The target is L-fucose mutarotase from Histophilus somni.

Target sequence: MLKGIHPAISPDLLKILAEMGHGDELVLSDAHFPAHQLHHKVVRADGISINSLLTGIAPLFEFDTYTEAPLIMMQAVEGDSLDPAVEQSYLQTIKSAVGNVPKLARMDRFAFYERAKQAYAVVITGETAKYGNIIIKKGVTPVK

Starting antibody Fv, with heavy (HC) and light (LC) chains each numbered sequentially: VH: QVQLQESGPGLVKPSQTLSLTCSFSGFSSSSSNAIWGWIRQPSGKGLEWLAYILSSDIISYNPSLKSRLTISKDTSKNQVSLKITSVTAADTAVYFCARMAYDSLAYWGQGTLVTVSS VL: DIQMTQSTSSLSASVGDRVTITCRASQRIFNFLAWYQQKPGKAVKLLIYYADELVSGVPSRFSGSGSGTDYTLTISSLQQEDFATYFCQQTLFLPLTFGQGTKLEIK

Structure prediction before any mutation:
């Protein structure tokens, strides 16, 4: 365990976060997401919630400020509804870590899957919330 | 009171373009995530998905037919349309339009038979 | 592409029977499975979505079950109006694909 690294961040996940370049995207998926069917690079975070991962990731991660939406979640399908608490909790977790709330967009499930195929990696988590999947986009890390 | 109704030519000659229109009513105008689709069924055979169009104008085609298909919508007329170019006898089928809900084809039209024959 | 297989093309049954219709996917579909009923001259009807969720207005004698790659539609006590063709469909990935159909016929 390293000083300054949250316990939810596995060595494999830490490596991925360090490898990601400007504009690369990471998927934090719920437990039922078809990660292994969509992507060749899957990191498992079984039993860990997306909020716990975001708590650890956000201080290490510069969110892209030059895109319309560095955060992407799924739209609810017709016939279903969103629990607004899920989005609110993810945004509050990020805000607590970095002081601001990045822009968030929603897209349908099929578009989300296509975006996930193009991500740098997919982290399959223990998240159980309905529509509890989020794509985060890395910006430029400042260097002094 | 959700209704979908297909309209088509009935008979089309080989090599021509088959044009279909779906008229719909009774749906809430507030849904931004609506998905409209076309499905066909050759006589005595199974169902084949052809295309979807979303309210956001994202389109997806069955890859086996992609080069011949065009789907469009006209929300001011409550219509979704499908064109199939260069038809052959293999395109003879009952054609259905449908709307998704619950990630499934929740609402179907009655179907319209299209026969491709000389 | 995900292939959907209904190994039985037709079933014969009597009113009052318990009937099961099976459907297998070529890969895991995470309960993204729908069941449809088709009768001649009528619009196709959605019965079950997400593998086990009954559509409002569909009789409670219909139920869905299964997980992974194997799914089942059950009619607990067959009625005269239930003689029809039943299709499964996966809704996980495009292209959306249907099973071949199972025709339920009067014995």

All structures and binding effects here, however plausible, are computed rather than measured.

Problem 1. HC A101, in CDR-H3, rests against target E78. Does HC A101V make a better binder than the starting design?

Solution. Yes, it is predicted to bind better, and it becomes the parent, the design on which trials build. Valine still meets target E78, perhaps filling the space more fully, and HC N33 gains a hydrogen bond to the target V77 backbone.

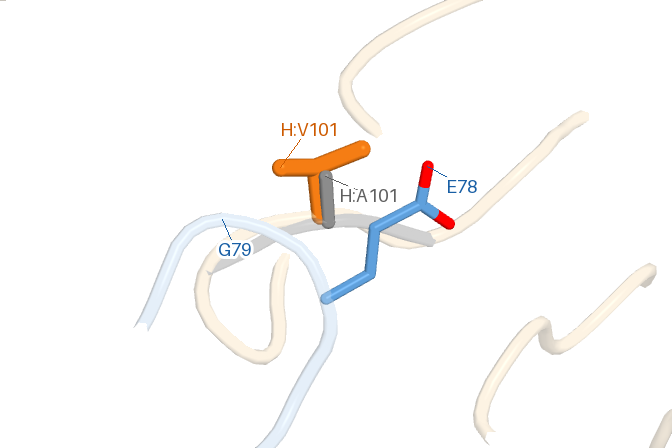
HC A101V beside target E78 and G79, with the old side chain gray, the new one orange and target residues blue. Here and below, any dashes link polar atoms that lie close in one sampled model; the text counts only contacts that most of the models share.

Problem 2. HC A34 (CDR-H1) grazes target E78. In CDR-L3, the LC T91 backbone hydrogen-bonds to target R109, and LC F93 nestles among target P34, Q37, L38 and Y113. Is the variant with HC A34K, LC T91Q and LC F93V a poorer binder?

Solution. Yes, it is modelled as poorer, so the parent stays. The first two positions keep their contacts, but valine only brushes target L38, F110 and Y113, and HC Y102 loses target E78 and G79. Lost aromatic packing is a likely cause, though no substitution is isolated.

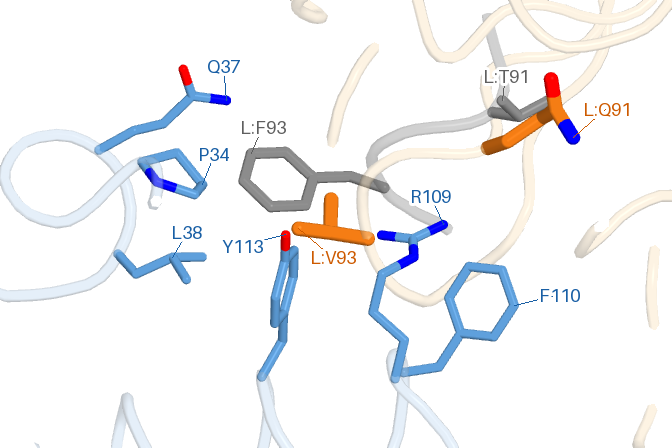
LC F93V and T91Q with target P34, Q37, L38, R109, F110 and Y113.

Problem 3. LC F32, in CDR-L1, lies against target R109. Could LC F32Y weaken the interaction?

Solution. Unlikely; predicted binding stays similar, and the parent is kept. Either ring covers the arginine, so the hydroxyl apparently adds little.

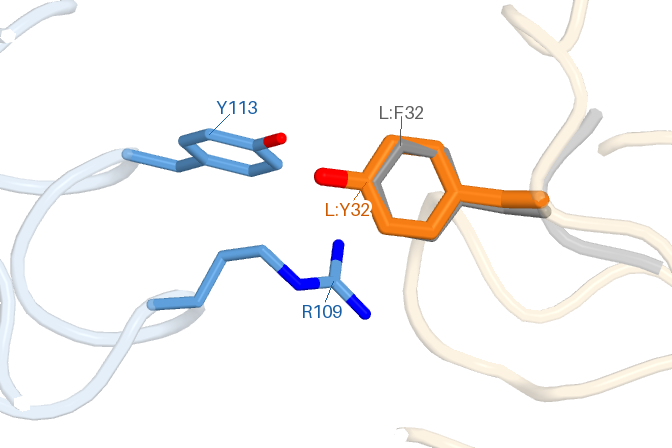
LC F32Y near target R109 and Y113.

Problem 4. HC Y102 (CDR-H3) bonds backbone to backbone with target E78 and touches G79. In CDR-L1, the LC R28 backbone bonds to target Q37, and LC F32 covers target R109. Do HC Y102F, LC R28T and LC F32D improve on the parent?

Solution. No, the two are computed to be on par, and the parent stands. Phenylalanine preserves the tyrosine's contacts, threonine only skims target Q37, and aspartate forms a salt bridge with target R109. Gains and losses may cancel.

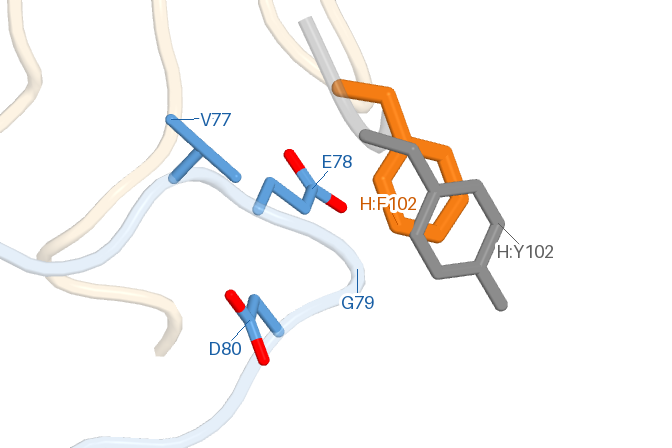
HC Y102F along target V77, E78, G79 and D80.

Problem 5. HC R99, in CDR-H3, forms a salt bridge with target E78. Is the HC R99K variant a poorer binder?

Solution. No, it is predicted to be equivalent, and arginine stays. Lysine keeps the bridge, suggesting that either positive side chain serves.

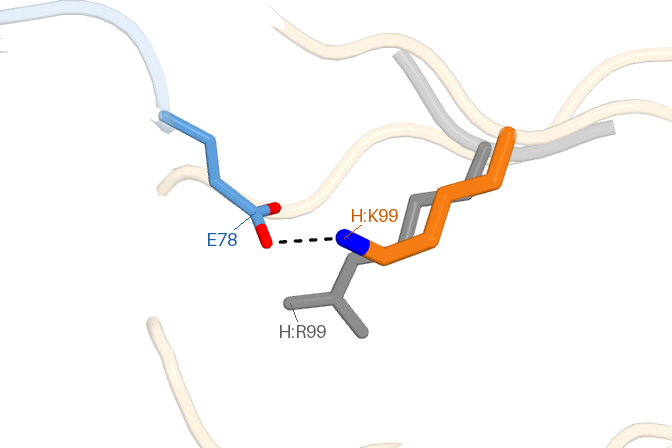
HC R99K beside target E78.

Problem 6. HC S55 (CDR-H2) and LC V55 (CDR-L2) make no lasting target contact, while LC F32 meets target R109. Could HC S55G, LC F32Y and LC V55L together weaken binding?

Solution. Unlikely; they are expected to strengthen it, and all three enter the parent. Tyrosine still lies against target R109, and the other two make no stable contact. Since LC F32Y alone changes little, the gain presumably involves the others or the combination; the contacts do not explain it.

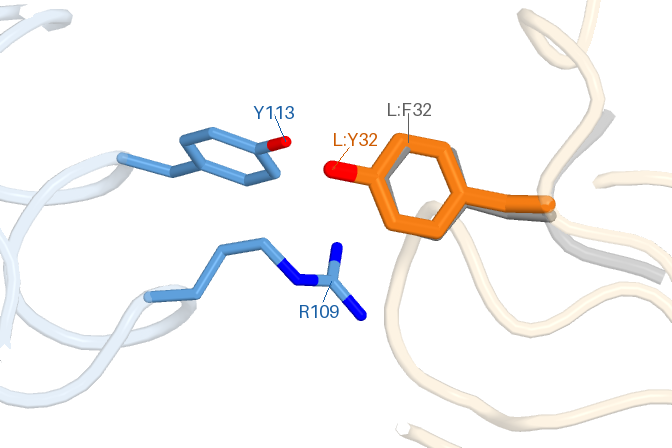
LC F32Y with target R109 and Y113.

Problem 7. HC I59 (CDR-H2) has no stable target contact. In CDR-H3, HC M100 grazes target E78, and HC Y102 holds target E78 and G79. Do HC I59T, M100V and Y102L give a better binder?

Solution. Yes, slightly better by prediction, and this becomes the parent. All three positions keep their contact patterns, although HC D103 loses its packing against target V77. The backbone bond at HC 102 evidently needs no ring, but the source of the small gain is unclear.

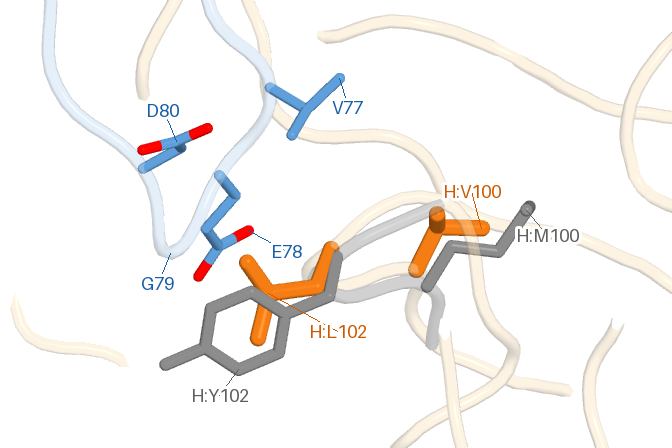
HC Y102L and M100V near target V77 through D80.

Problem 8. HC L102 meets target E78 and G79. In CDR-L1, LC F30 leans on target P34 and Q37, and LC Y32 on target R109. Do HC L102H, LC F30I and LC Y32F make a poorer binder?

Solution. No, modelled binding is equivalent, leaving the parent in place. Histidine adds a hydrogen bond to the target G79 backbone, isoleucine keeps only target P34, and phenylalanine retains target R109. The new bond may merely replace one to water.

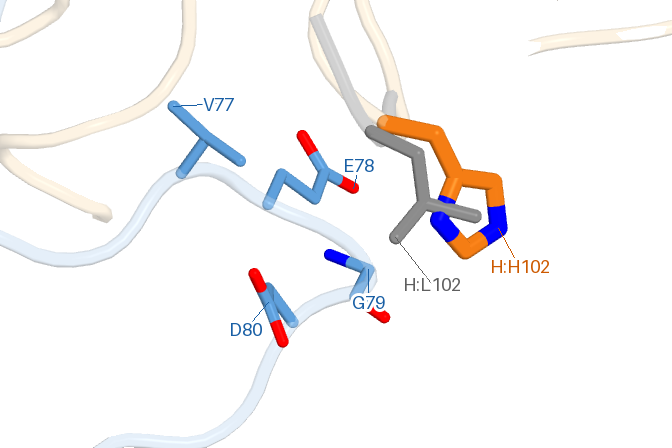
HC L102H beside target V77 through D80.

Problem 9. HC A34, HC I58 (CDR-H2) and LC Q27 (CDR-L1) lightly touch target E78, D108 and Q37, respectively. Could HC A34N, HC I58K and LC Q27L weaken the interaction?

Solution. Unlikely; it is expected to stay similar, and none is adopted. Lysine forms a salt bridge with target D108, the other two remain marginal, and LC F30 loses target Q37. The bridge may barely repay the cost of removing water from its charges.

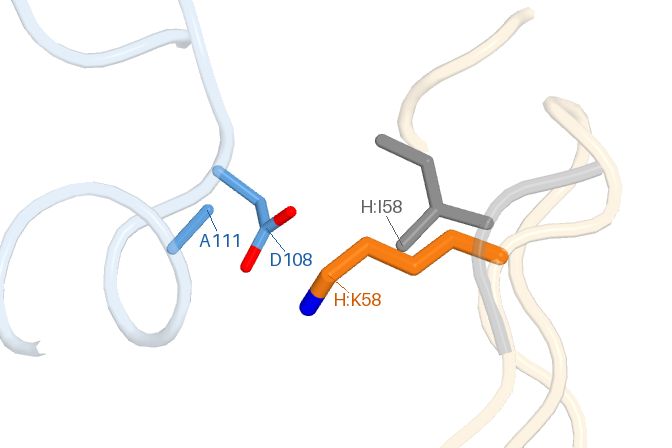
HC I58K near target D108 and A111.

Problem 10. HC L102 contacts target E78 and G79, LC F30 target P34 and Q37, and LC Y32 target R109. Do HC L102R, LC F30N and LC Y32F improve binding?

Solution. No, predicted binding is level with the parent, which remains. Arginine adds a bond to the target G79 backbone, asparagine trades packing for a hydrogen bond to target Q37, and phenylalanine still covers target R109. HC 102 and LC 30 both seem tolerant of polar side chains.

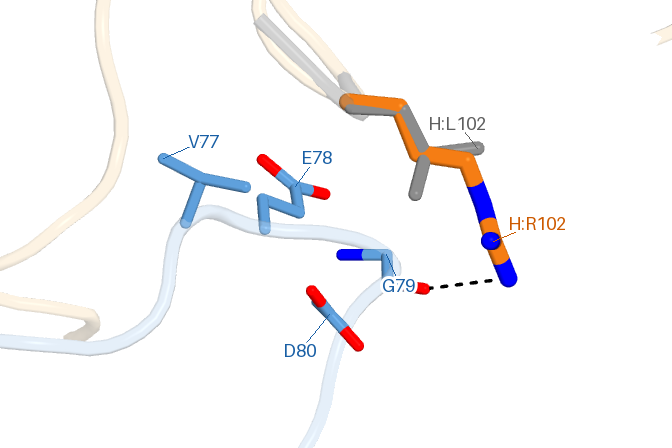
HC L102R along target V77 through D80.

Problem 11. HC I58 brushes target D108, HC S104 (CDR-H3) has no persistent contact, and LC F30 rests on target P34 and Q37. Is the variant with HC I58T, HC S104A and LC F30I a poorer binder?

Solution. No, it is computed to be equivalent, and the parent is unchanged. Neither HC position gains a contact, and isoleucine keeps target P34 but not Q37. The ring at LC 30 again appears dispensable.

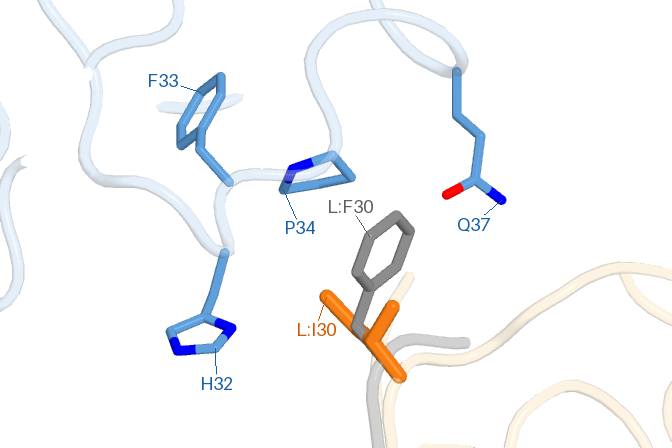
LC F30I with target H32, F33, P34 and Q37.

Problem 12. HC L102 meets target E78 and G79. Target R109 forms a salt bridge with HC D103 (CDR-H3) and a hydrogen bond with the LC T91 backbone. Could HC L102K, HC D103E and LC T91I weaken binding?

Solution. Yes, they are predicted to weaken it, and are dropped. Yet those contacts survive: lysine even adds a bond to target G79 and a salt bridge with D80, and glutamate adds packing against target V77 and R109. Elsewhere, HC Y52 loses target F110. Bulkier residues around target R109 may disturb the fit, but no single substitution can be blamed.

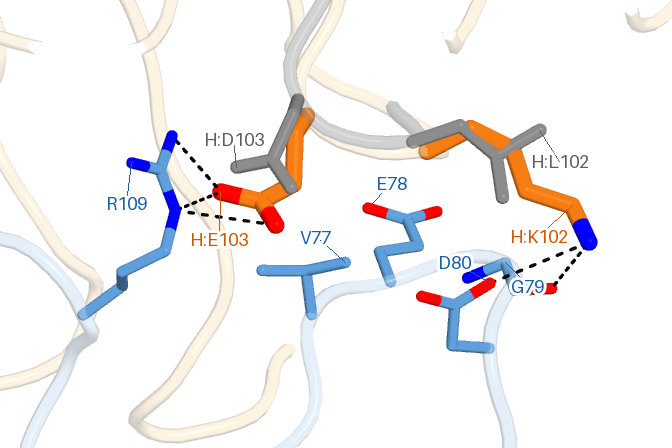
HC L102K and D103E with target V77 through D80 and R109.

Problem 13. HC L102 touches target E78 and G79, LC Y32 target R109, and LC L94 (CDR-L3) target F110. Do HC L102H, LC Y32E and LC L94F make a better binder?

Solution. No, it is modelled as poorer, so the parent stays. Histidine adds a hydrogen bond to target D80, glutamate bridges to target R109, and phenylalanine meets target F110, which HC Y52 loses. Histidine is tolerated in trial 8, so suspicion falls on the LC substitutions, perhaps through crowding near target F110 or glutamate's fit at R109.

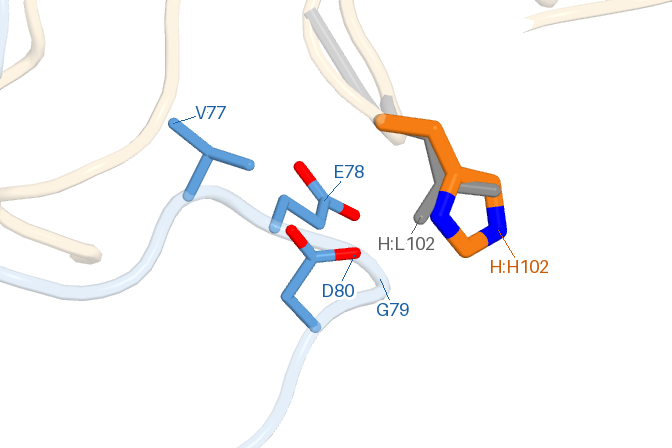
HC L102H near target V77 through D80.

Problem 14. HC S31, in CDR-H1, makes no lasting target contact. Is HC S31A a poorer binder than the parent?

Solution. No, predicted binding is equivalent, and serine stays. Alanine also lacks a stable contact, so the hydroxyl probably matters little.

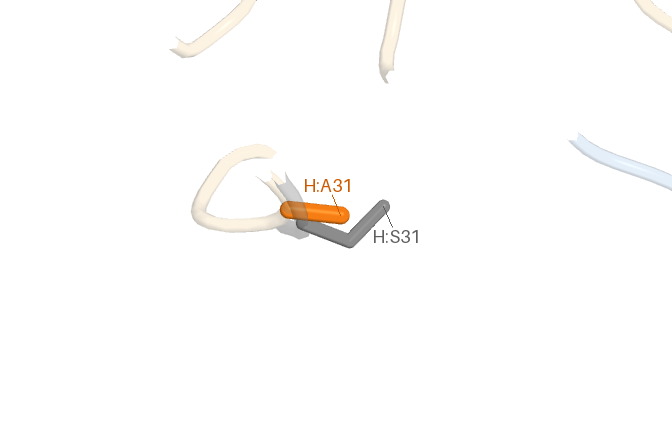
HC S31A, with no target residue close enough to draw.

Problem 15. HC D57, in CDR-H2, has no regular partner on the target. Could HC D57G weaken the interaction?

Solution. Unlikely; computed binding stays similar, and the parent is retained. Glycine changes no contacts, suggesting that this charge contributes little.

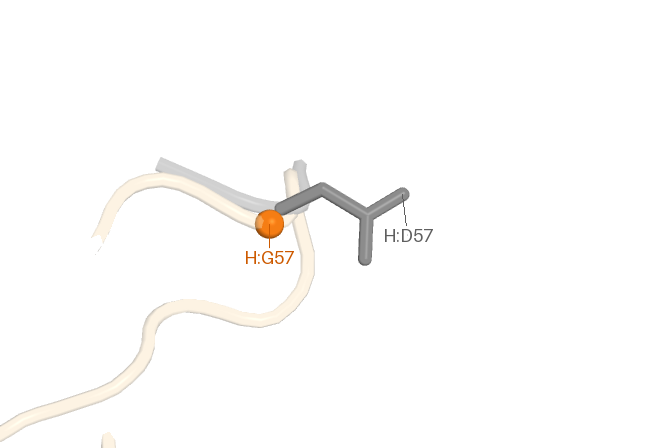
HC D57G, with no target residue near enough to show.

The best design comes from trial 7 and is predicted to bind far better than the start. It carries HC S55G, I59T, M100V, A101V and Y102L, with LC F32Y and V55L.

Final sequence: VH: QVQLQESGPGLVKPSQTLSLTCSFSGFSSSSSNAIWGWIRQPSGKGLEWLAYILGSDITSYNPSLKSRLTISKDTSKNQVSLKITSVTAADTAVYFCARVVLDSLAYWGQGTLVTVSS VL: DIQMTQSTSSLSASVGDRVTITCRASQRIFNYLAWYQQKPGKAVKLLIYYADELLSGVPSRFSGSGSGTDYTLTISSLQQEDFATYFCQQTLFLPLTFGQGTKLEIK

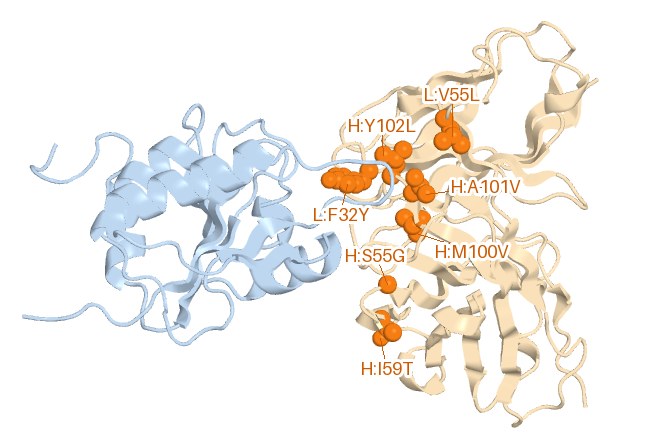
The final complex, with the target pale blue, the binder pale orange and side chains that differ from the start as orange spheres.

The predictions favor a binder that holds the target's A76 to G79 loop. That means a positive side chain at HC 99 and valine over alanine at HC 101, both facing target E78, plus a hydrogen bond from HC N33 to target A76. HC 102 bonds through its backbone and accepts varied side chains.

Around target R109, the favored designs have aspartate at HC 103, an aromatic ring at LC 32 (though aspartate is tolerated in one combination), and backbone bonds from LC T91 and L92. They also keep LC F93 among target P34, Q37, L38 and Y113, and LC L94 against target F110.

The predictions disfavor the tested combinations that shrink LC 93, enlarge LC 91, lengthen HC 103, or pair LC Y32E with L94F. Extra salt bridges and hydrogen bonds do not reliably improve predicted binding, so preserving the existing fit comes first.